The binder covers a surface of helices, strands and loops on its target, an NAD(P)(+)--arginine ADP-ribosyltransferase from Rotaria socialis. The structures and outcomes that follow come from a computer model, so they are plausible predictions that no experiment has checked.

Target sequence: MEFFMRRDELKQRAYTGIAYRGITLSINELDIYKRAVRNESKGVLNFKSFSSASRDPMIALRFATKYPPKENEKIVLFIFEIYAATPTVFSIENISYFPHEREVLILPGSLFIIDSVEENLSMNITTVHLTHWEVPVPFLTKIHQTFRCGKRRFLS

Starting binder, a 66-residue miniprotein: MSADRKYTAAEVARIAIEEGLVDPSNADVRFLGEDGREIVVEPLNPDREILPVPESEIERARRAAR

Modelled complex:
């Protein structure tokens, strides 16, 4: 007999804390993030697919460096700050086949304010600091409908 | 020996979708498993976007949340 986890059981795993995701970005893509911290508006990052992150920054970096970056690419560490438990970010460490990865799963449609982009030239790592933006449902619909026009896509 | 059920990230993602925690208009998720649906390991479409939201709209949403 197989037991399936229910919605309420998943919601009990809502995560607060810091999570990390390592990725490579082209220099052109990274420049978009740098411009997103300008004064007149905040860049708000919307993840449209599931994002796997880790509570351990070294694990996140290990995934980002699994393959060598191309000449025009940078290793980027996303730093997610989640300060309110919501049904959009979950720690799955205790139910995962790979508990050592200390995995945090971020659902699609999660919004993060881009607070800063900092380069560590000695380690050749760029960090992007992200704060989870919990919005009421009416504003979430408005945000997706109103501010999508004219936006840049990151991948084809 | 162990009675605890373990999950892959893809299985948890499937559960989240089935339980209505994901807005399908903001997701591009496929499953490939026992039911023949593709399990999304990597994004199939652009997986992220940056929205230029005025700071006044962020503050208004925070006030509405109280």
């Amino acid at each position: 007999m197989e037991f399936f986890m229910r919605r309420d059981e998943l919601k009990q795993r809502a995560y607060t804390g810091i999570a990390y995701r390592g990725i490579t970005l082209s220099i052109n893509e990274l420049d978009i993030y740098k411009r997103a911290v300008r004064n007149e508006s905040k860049g708000v990052l919307n993840f449209k697919s599931f994002s796997s992150a880790s509570r351990d920054p070294m694990i996140a970096l290990r995934f980002a460096t699994k393959y060598p970056p191309k000449e025009n690419e940078k290793i980027v560490l996303f730093i997610f700050e989640i300060y309110a438990a919501t049904p959009t970010v979950f720690s799955i460490e205790n139910i995962s086949y790979f508990p050592h990865e200390r995995e945090v799963l971020i659902l699609p449609g999660s919004l993060f304010i881009i607070d800063s982009v900092e380069e560590n030239l000695s380690m050749n790592i760029t960090t992007v600091h992200l704060t989870h933006w919990e919005v009421p449902v009416p504003f979430l619909t408005k945000i997706h409908q109103t501010f999508r026009c004219g936006k840049r896509r990151f991948l084809s | 020996m162990s009675a605890d059920r373990k999950y892959t990230a893809a299985e948890v993602a499937r559960i989240a979708i089935e339980e209505g925690l994901v807005d399908p208009s903001n997701a591009d998720v496929r499953f490939l498993g026992e039911d023949g649906r593709e399990i999304v390991v990597e994004p199939l479409n652009p997986d992220r976007e940056i929205l230029p939201v005025p700071e006044s709209e962020i503050e208004r949403a925070r006030r509405a949340a109280r």

Each mutant is compared with the parent, the best design so far. Changes are always in the binder, and the residues it touches are always the target's.

The model cannot place the starting design on the target with confidence, so loop residue Pro24 has no known partners. With Pro24Leu, predicted binding is stronger, and the mutant becomes the parent. Leu24 makes no consistent contact, so the effect may be indirect: removing proline could free the loop's backbone.

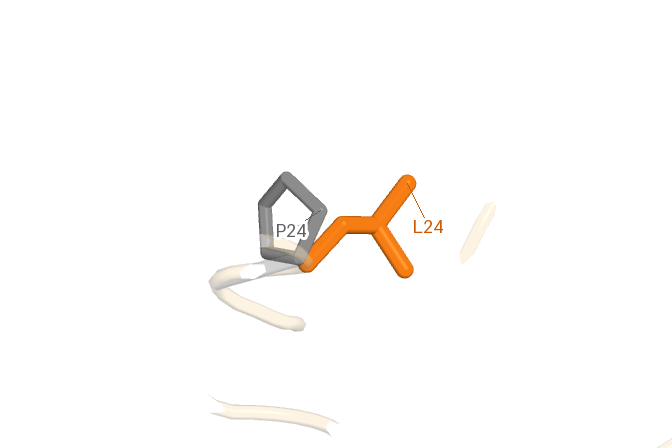
Pro24Leu, with the old side chain gray and the new one orange; target residues, blue in these close-ups, are too distant to appear here. These views use one predicted model apiece and draw its polar contacts as dashes; the text goes by what most predictions agree on, which may be fewer bonds.

The next mutant pairs Ala9Met with Arg48Val. Ala9, in the first helix, grazes target Ile92, Glu103 and Leu105, while strand residue Arg48 hydrogen-bonds to Tyr33 and lies against Leu45 and Phe47. Predicted binding is essentially unchanged, and the parent stays. Met9 packs against alanine's neighbors plus Ser52, and Val48 against Tyr33 and Leu45. Added packing may offset the lost hydrogen bond.

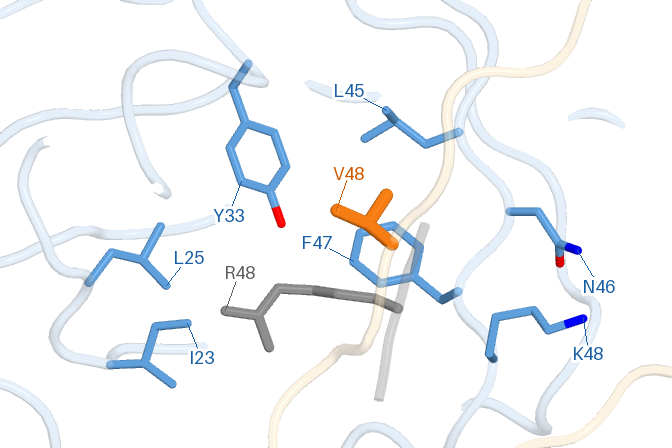
Arg48Val beside target Tyr33, Leu45 and Phe47.

Ile15Phe alters a first-helix residue resting on target Met5, and Arg48His replaces the arginine bonded to Tyr33. Together they are computed to be unfavorable. The binder no longer has a reliable position, so no contacts reveal which ring is poorly tolerated.

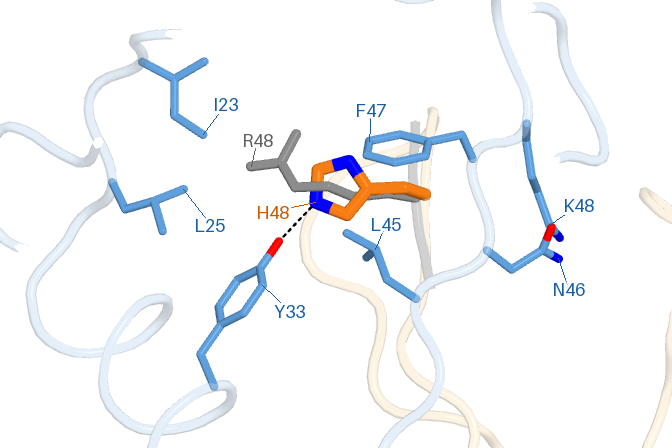
Arg48His with target Tyr33, Leu45 and Phe47.

Arg5Ile, Ala9Ile and Ile58Gln come together. Loop residue Arg5 leans on target Phe4, Ala9 skims the patch around Ile92, and Ile58, in the second helix, contacts Lys42, Ile113 and Trp133. Predicted affinity decreases, and the placement is again uncertain. Polar glutamine may suit that largely nonpolar site poorly, but the changes cannot be separated.

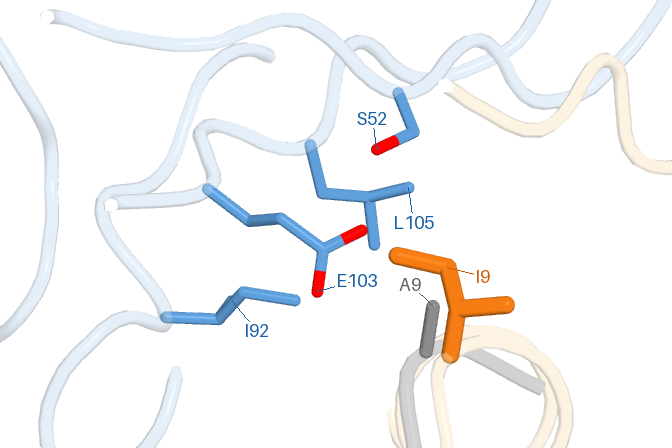
Ala9Ile near target Ser52, Ile92, Glu103 and Leu105.

Pro54His changes a loop residue lying on target Phe147, and Ala61Phe enlarges a second-helix residue on Trp133 and Phe139. Predicted binding stays about level, so neither is kept. Phe61 additionally reaches Val135 and Pro136, whereas His54 only brushes Ser41. Packing gained at one site may be given up at the other.

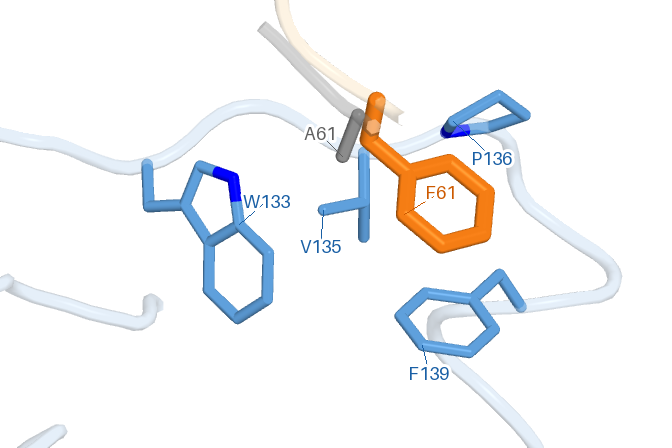
Ala61Phe among target Trp133, Val135, Pro136 and Phe139.

Another mutant combines Ile15Glu, Asp35Leu and Ala61Gly. Ile15 touches target Met5, loop residue Asp35 has no regular partner, and Ala61 meets Trp133 and Phe139. The result is a predicted loss, with no dependable binding geometry. Charging one nonpolar contact and removing another could each contribute, and glycine also tends to destabilize helices.

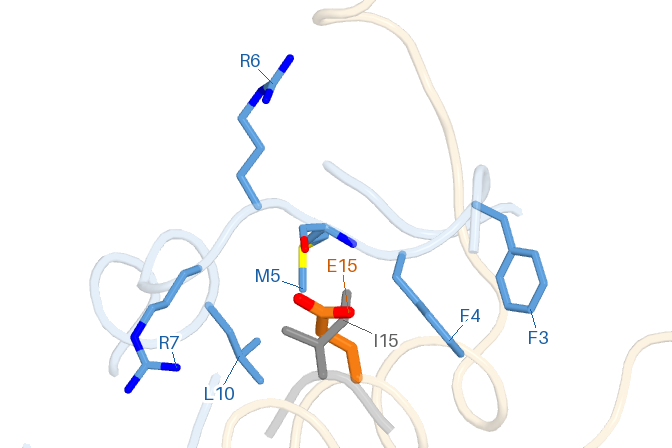
Ile15Glu near target Phe4, Met5 and Leu10.

Leu21Tyr, Ile39Met and Glu55Phe are tried next. Loop residue Leu21 sits against target Arg7, Leu10 and Phe90, Ile39 has no lasting contact, and second-helix Glu55 touches Lys42. The model predicts little difference in binding, and the parent is retained. Tyr21 hydrogen-bonds to the Arg7 backbone and adds Pro87, Phe55 adds Glu40, and Met39 remains free. Extra contacts alone evidently guarantee no predicted gain.

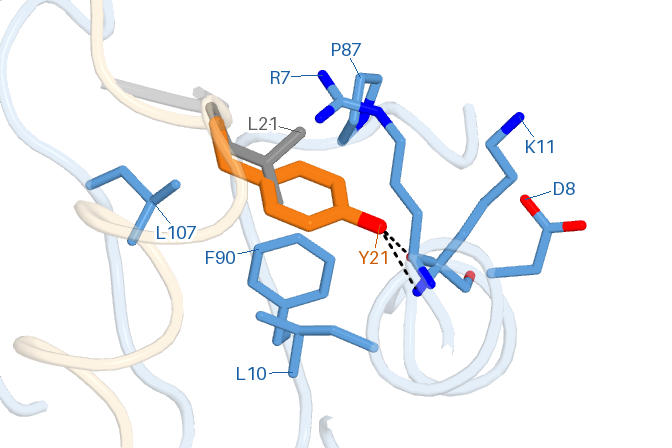
Leu21Tyr with target Arg7, Leu10, Pro87 and Phe90.

Pro52Tyr replaces a strand residue that touches target Lys151, and Ala64Phe a second-helix residue with no stable partner. Predicted affinity increases, and this mutant becomes the parent. The binder shifts, with Tyr52 against Ala36, Asn39 and Gly43, and Phe64 against Pro136, Pro138 and Phe139. Aromatic rings suit both the small residues, which leave room for them, and the nonpolar prolines. Either change, or both, may be responsible.

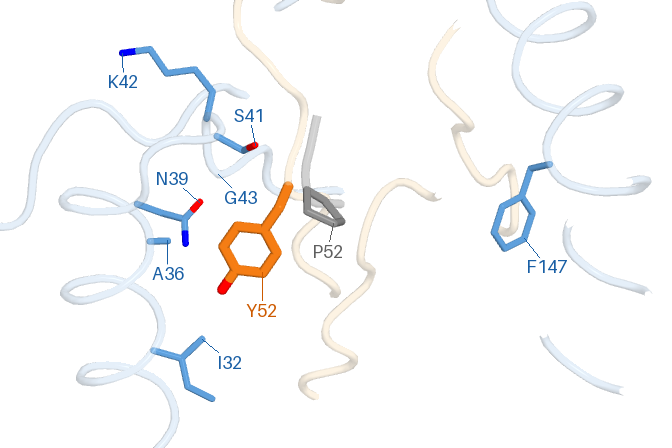
Pro52Tyr beside target Ala36, Asn39 and Gly43.

The following mutant carries Ala27Val, Arg48Val and Glu49Ser. Loop residue Ala27 touches target Lys48. Arg48 now forms a salt bridge with Glu29 and lies on Phe47, while Glu49 pairs with the Asn46 backbone and forms a salt bridge with Lys48. The predicted gain is large, and all three changes pass into the new parent.

Val27 reaches Pro108 and Gly109 as well as Lys48, and makes a backbone hydrogen bond to Asn46. Val48 stays on Phe47, and Ser49 keeps the backbone pairing while hydrogen-bonding to Lys48. Nearby, binder Ser25 pairs with the backbone of target Gln145. Closer packing and backbone bonding probably outweigh the lost salt bridges, though no single change can claim the credit.

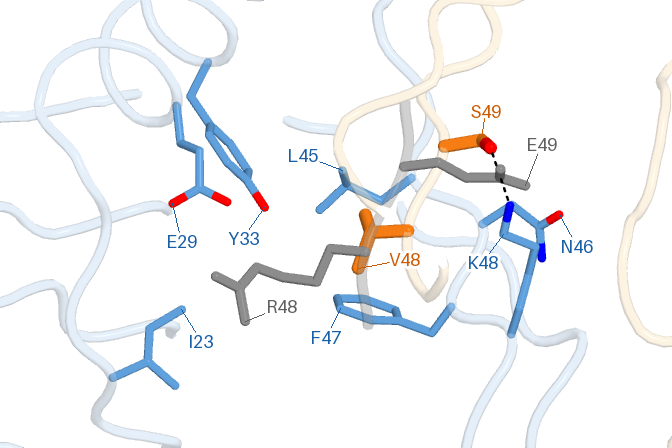
Arg48Val and Glu49Ser along target Leu45, Asn46, Phe47 and Lys48.

Leu21Phe is then combined with Asp28Gly. Leu21 contacts target Arg7, Leu10, Lys11 and Phe90. Strand residue Asp28 touches Lys48, pairs with the Ile143 backbone and hydrogen-bonds to Gln145. Predicted binding is much weaker. Phe21 keeps leucine's partners and adds Pro87, but Gly28 retains only the backbone pairing. The missing side chain and glycine's flexibility are the likelier causes.

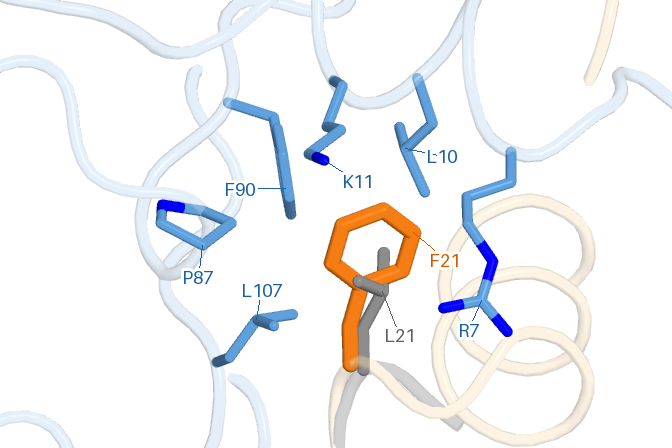
Leu21Phe with target Arg7, Leu10, Lys11, Pro87 and Phe90.

Leu21Phe, at the same site, is also tried with Glu19Lys. First-helix Glu19 packs against target Arg6 and Arg7 and hydrogen-bonds to the latter. Predicted binding is reduced. Lys19 just grazes Met5, and Phe21 holds only Arg7 and Leu10. A positive charge beside two arginines is probably unwelcome, although the phenylalanine may share the cost.

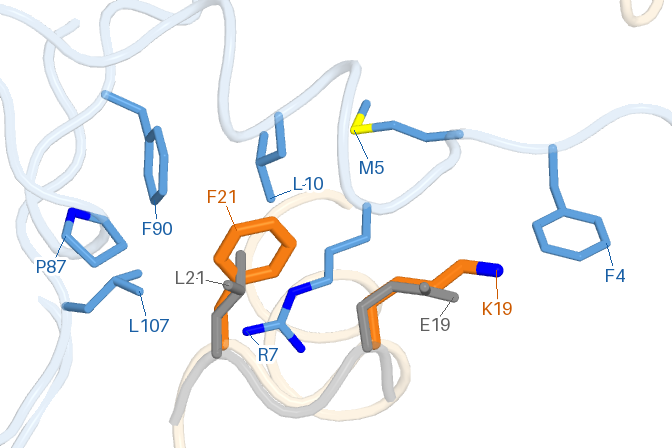
Leu21Phe and Glu19Lys near target Met5, Arg7 and Leu10.

Asp28Gly and Leu32Ser alter one binder strand, where Asp28 engages target Lys48, Ile143 and Gln145, and Leu32 pairs with the Phe139 backbone and packs against Phe139, Leu140 and Thr141. The pair is computed to be strongly unfavorable. Neither new residue holds a contact, suggesting that the strand needs its side chains to keep its backbone aligned with the target's.

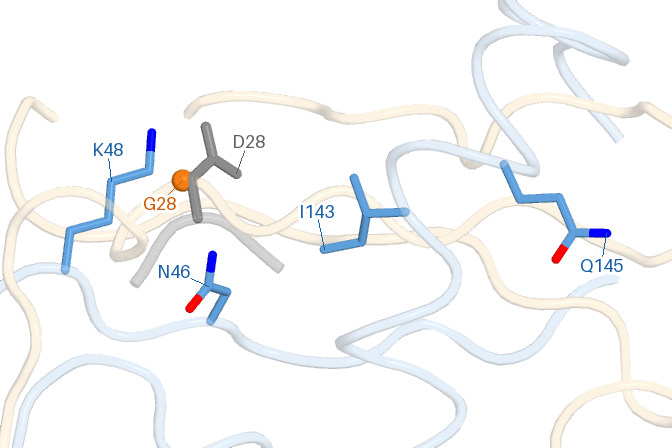
Asp28Gly with target Asn46, Lys48, Ile143 and Gln145.

Val53Asn is made alone, at a strand residue that pairs with the backbone of target Lys42 and rests on Val44 and Trp133. Predicted affinity decreases sharply. Asn53 keeps none of these contacts. Valine favors strands and covers nonpolar surface, whereas the similarly sized amide of asparagine probably finds no hydrogen-bonding partner there.

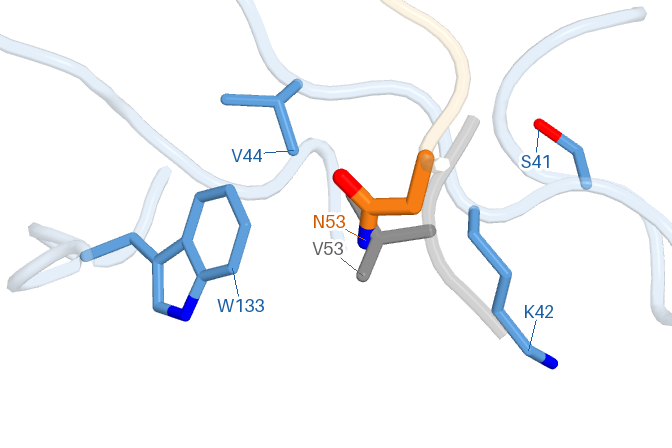
Val53Asn beside target Lys42, Val44 and Trp133.

Ala3Glu, at a loop position with no consistent contact, accompanies Asp28Gly, which removes the side chain touching target Lys48 and Gln145. A large predicted loss follows. Glu3 remains free, and Gly28 merely skims Gln145, Thr146 and Phe147. Asp28Gly is never tested alone, but its presence in three heavy predicted losses points to the aspartate as important.

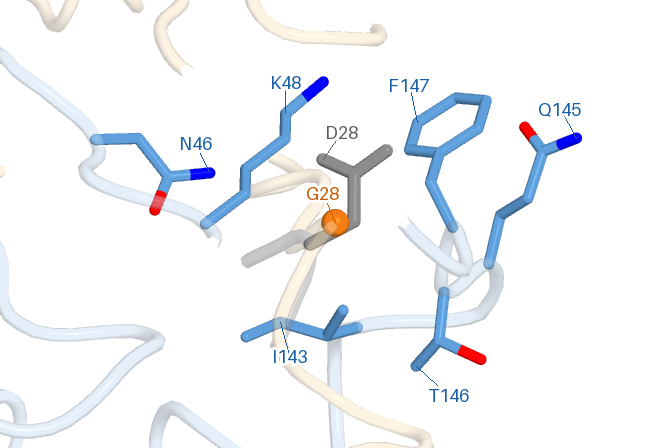
Asp28Gly near target Lys48, Ile143, Gln145 and Phe147.

Phe64Met replaces the ring lying on target Pro136, Pro138 and Phe139. Predicted binding is far weaker. Met64 touches the same residues, so the local contacts do not explain the result, although distant backbone bonds to Ile143 and Gln145 disappear. A rigid ring may hold the binder in place better than a flexible chain.

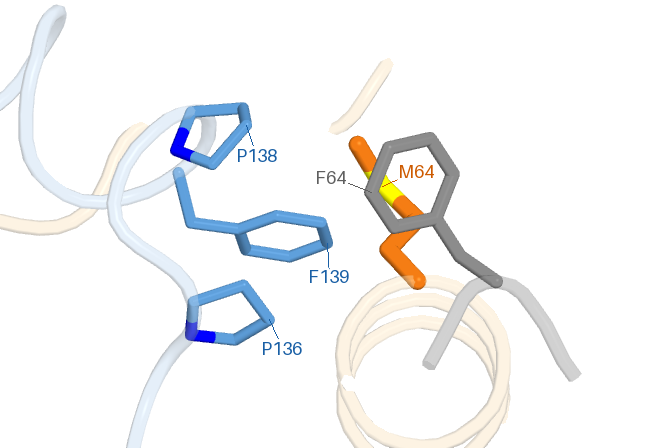
Phe64Met against target Pro136, Pro138 and Phe139.

Ala9Ile returns alongside Arg30Glu. Ala9 lightly touches target Ile92, Glu103, Leu105 and Phe154, while strand residue Arg30 pairs with the Thr141 backbone and packs on Thr141 and Ile143. The combination is computed to be unfavorable. Ile9 packs against Ser52, Ile92, Glu103 and Leu105, and Glu30 keeps arginine's contacts. Binder Val29 loses target Asn46, perhaps through a small displacement, but the cause is unclear.

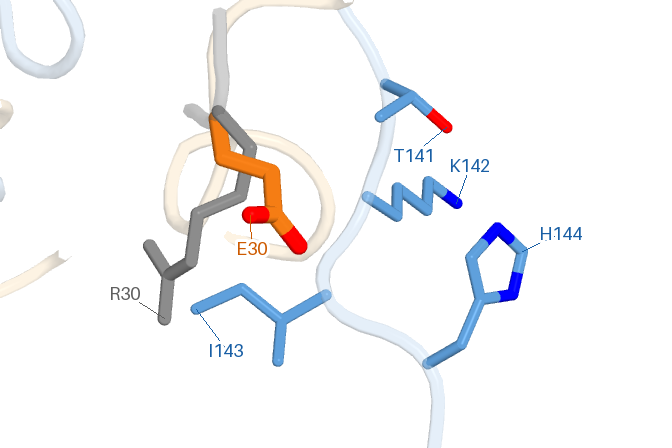
Arg30Glu along target Thr141, Lys142 and Ile143.

Pro46Met changes a loop residue that only brushes target Lys48. Predicted binding is reduced. Met46 makes a backbone hydrogen bond to Arg148, but binder Val29 loses target Asn46, and binder Glu19 loses target Arg6. This proline may matter mainly for shaping the loop.

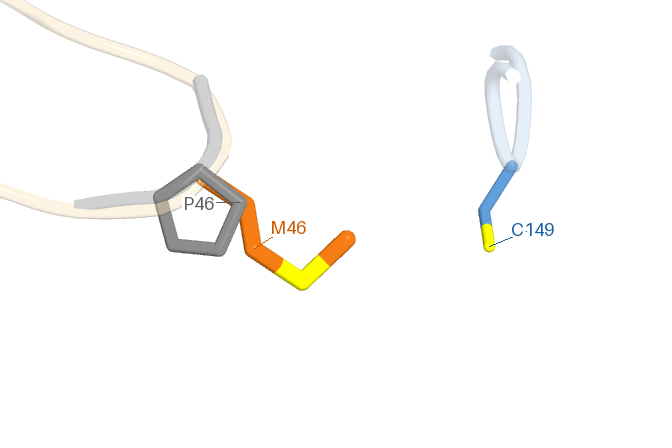
Pro46Met near target Cys149.

The best design overall carries Pro24Leu, Ala27Val, Arg48Val, Glu49Ser, Pro52Tyr and Ala64Phe. Its predicted binding is far stronger than that of the starting design, and its interface is modelled with confidence.

Final sequence: MSADRKYTAAEVARIAIEEGLVDLSNVDVRFLGEDGREIVVEPLNPDVSILYVPESEIERARRFAR

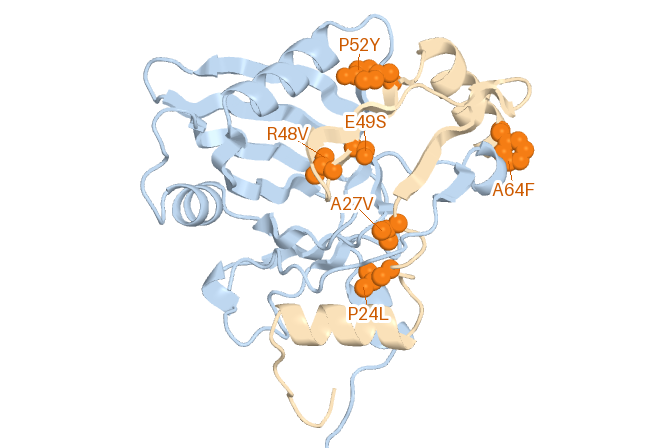
The final complex, with the target pale blue, the binder pale orange and the side chains that differ from the start as orange spheres.

The predictions favor a binder that pairs its backbone with two stretches of this target. Binder residues 28 to 32 run along target Phe139 to Ile143, with Asp28 supplying a hydrogen bond and Leu32 nonpolar packing. Binder residues 47 to 53 follow target Lys42 to Lys48, with nonpolar Val53 on Val44 and Trp133. The model also favors, as a group, compact Val27, Val48 and Ser49, along with aromatic Tyr52 and Phe64, the latter on the target's Pro136, Pro138 and Phe139. On another face, the binder's Val12, Ile15 and Leu21 cover nonpolar surface, while acidic Glu19 meets target Arg6 and Arg7.

The clearest things to avoid, by these predictions, are asparagine at binder position 53, methionine at 64 or 46, and probably glycine at 28. Lysine at 19 and serine at 32 are suspect, though neither is tested alone. Larger side chains at 9, 21 and 61 bring no predicted gain in the combinations tried, so the model favors preserving the paired strands and their supporting side chains over simply adding bulk.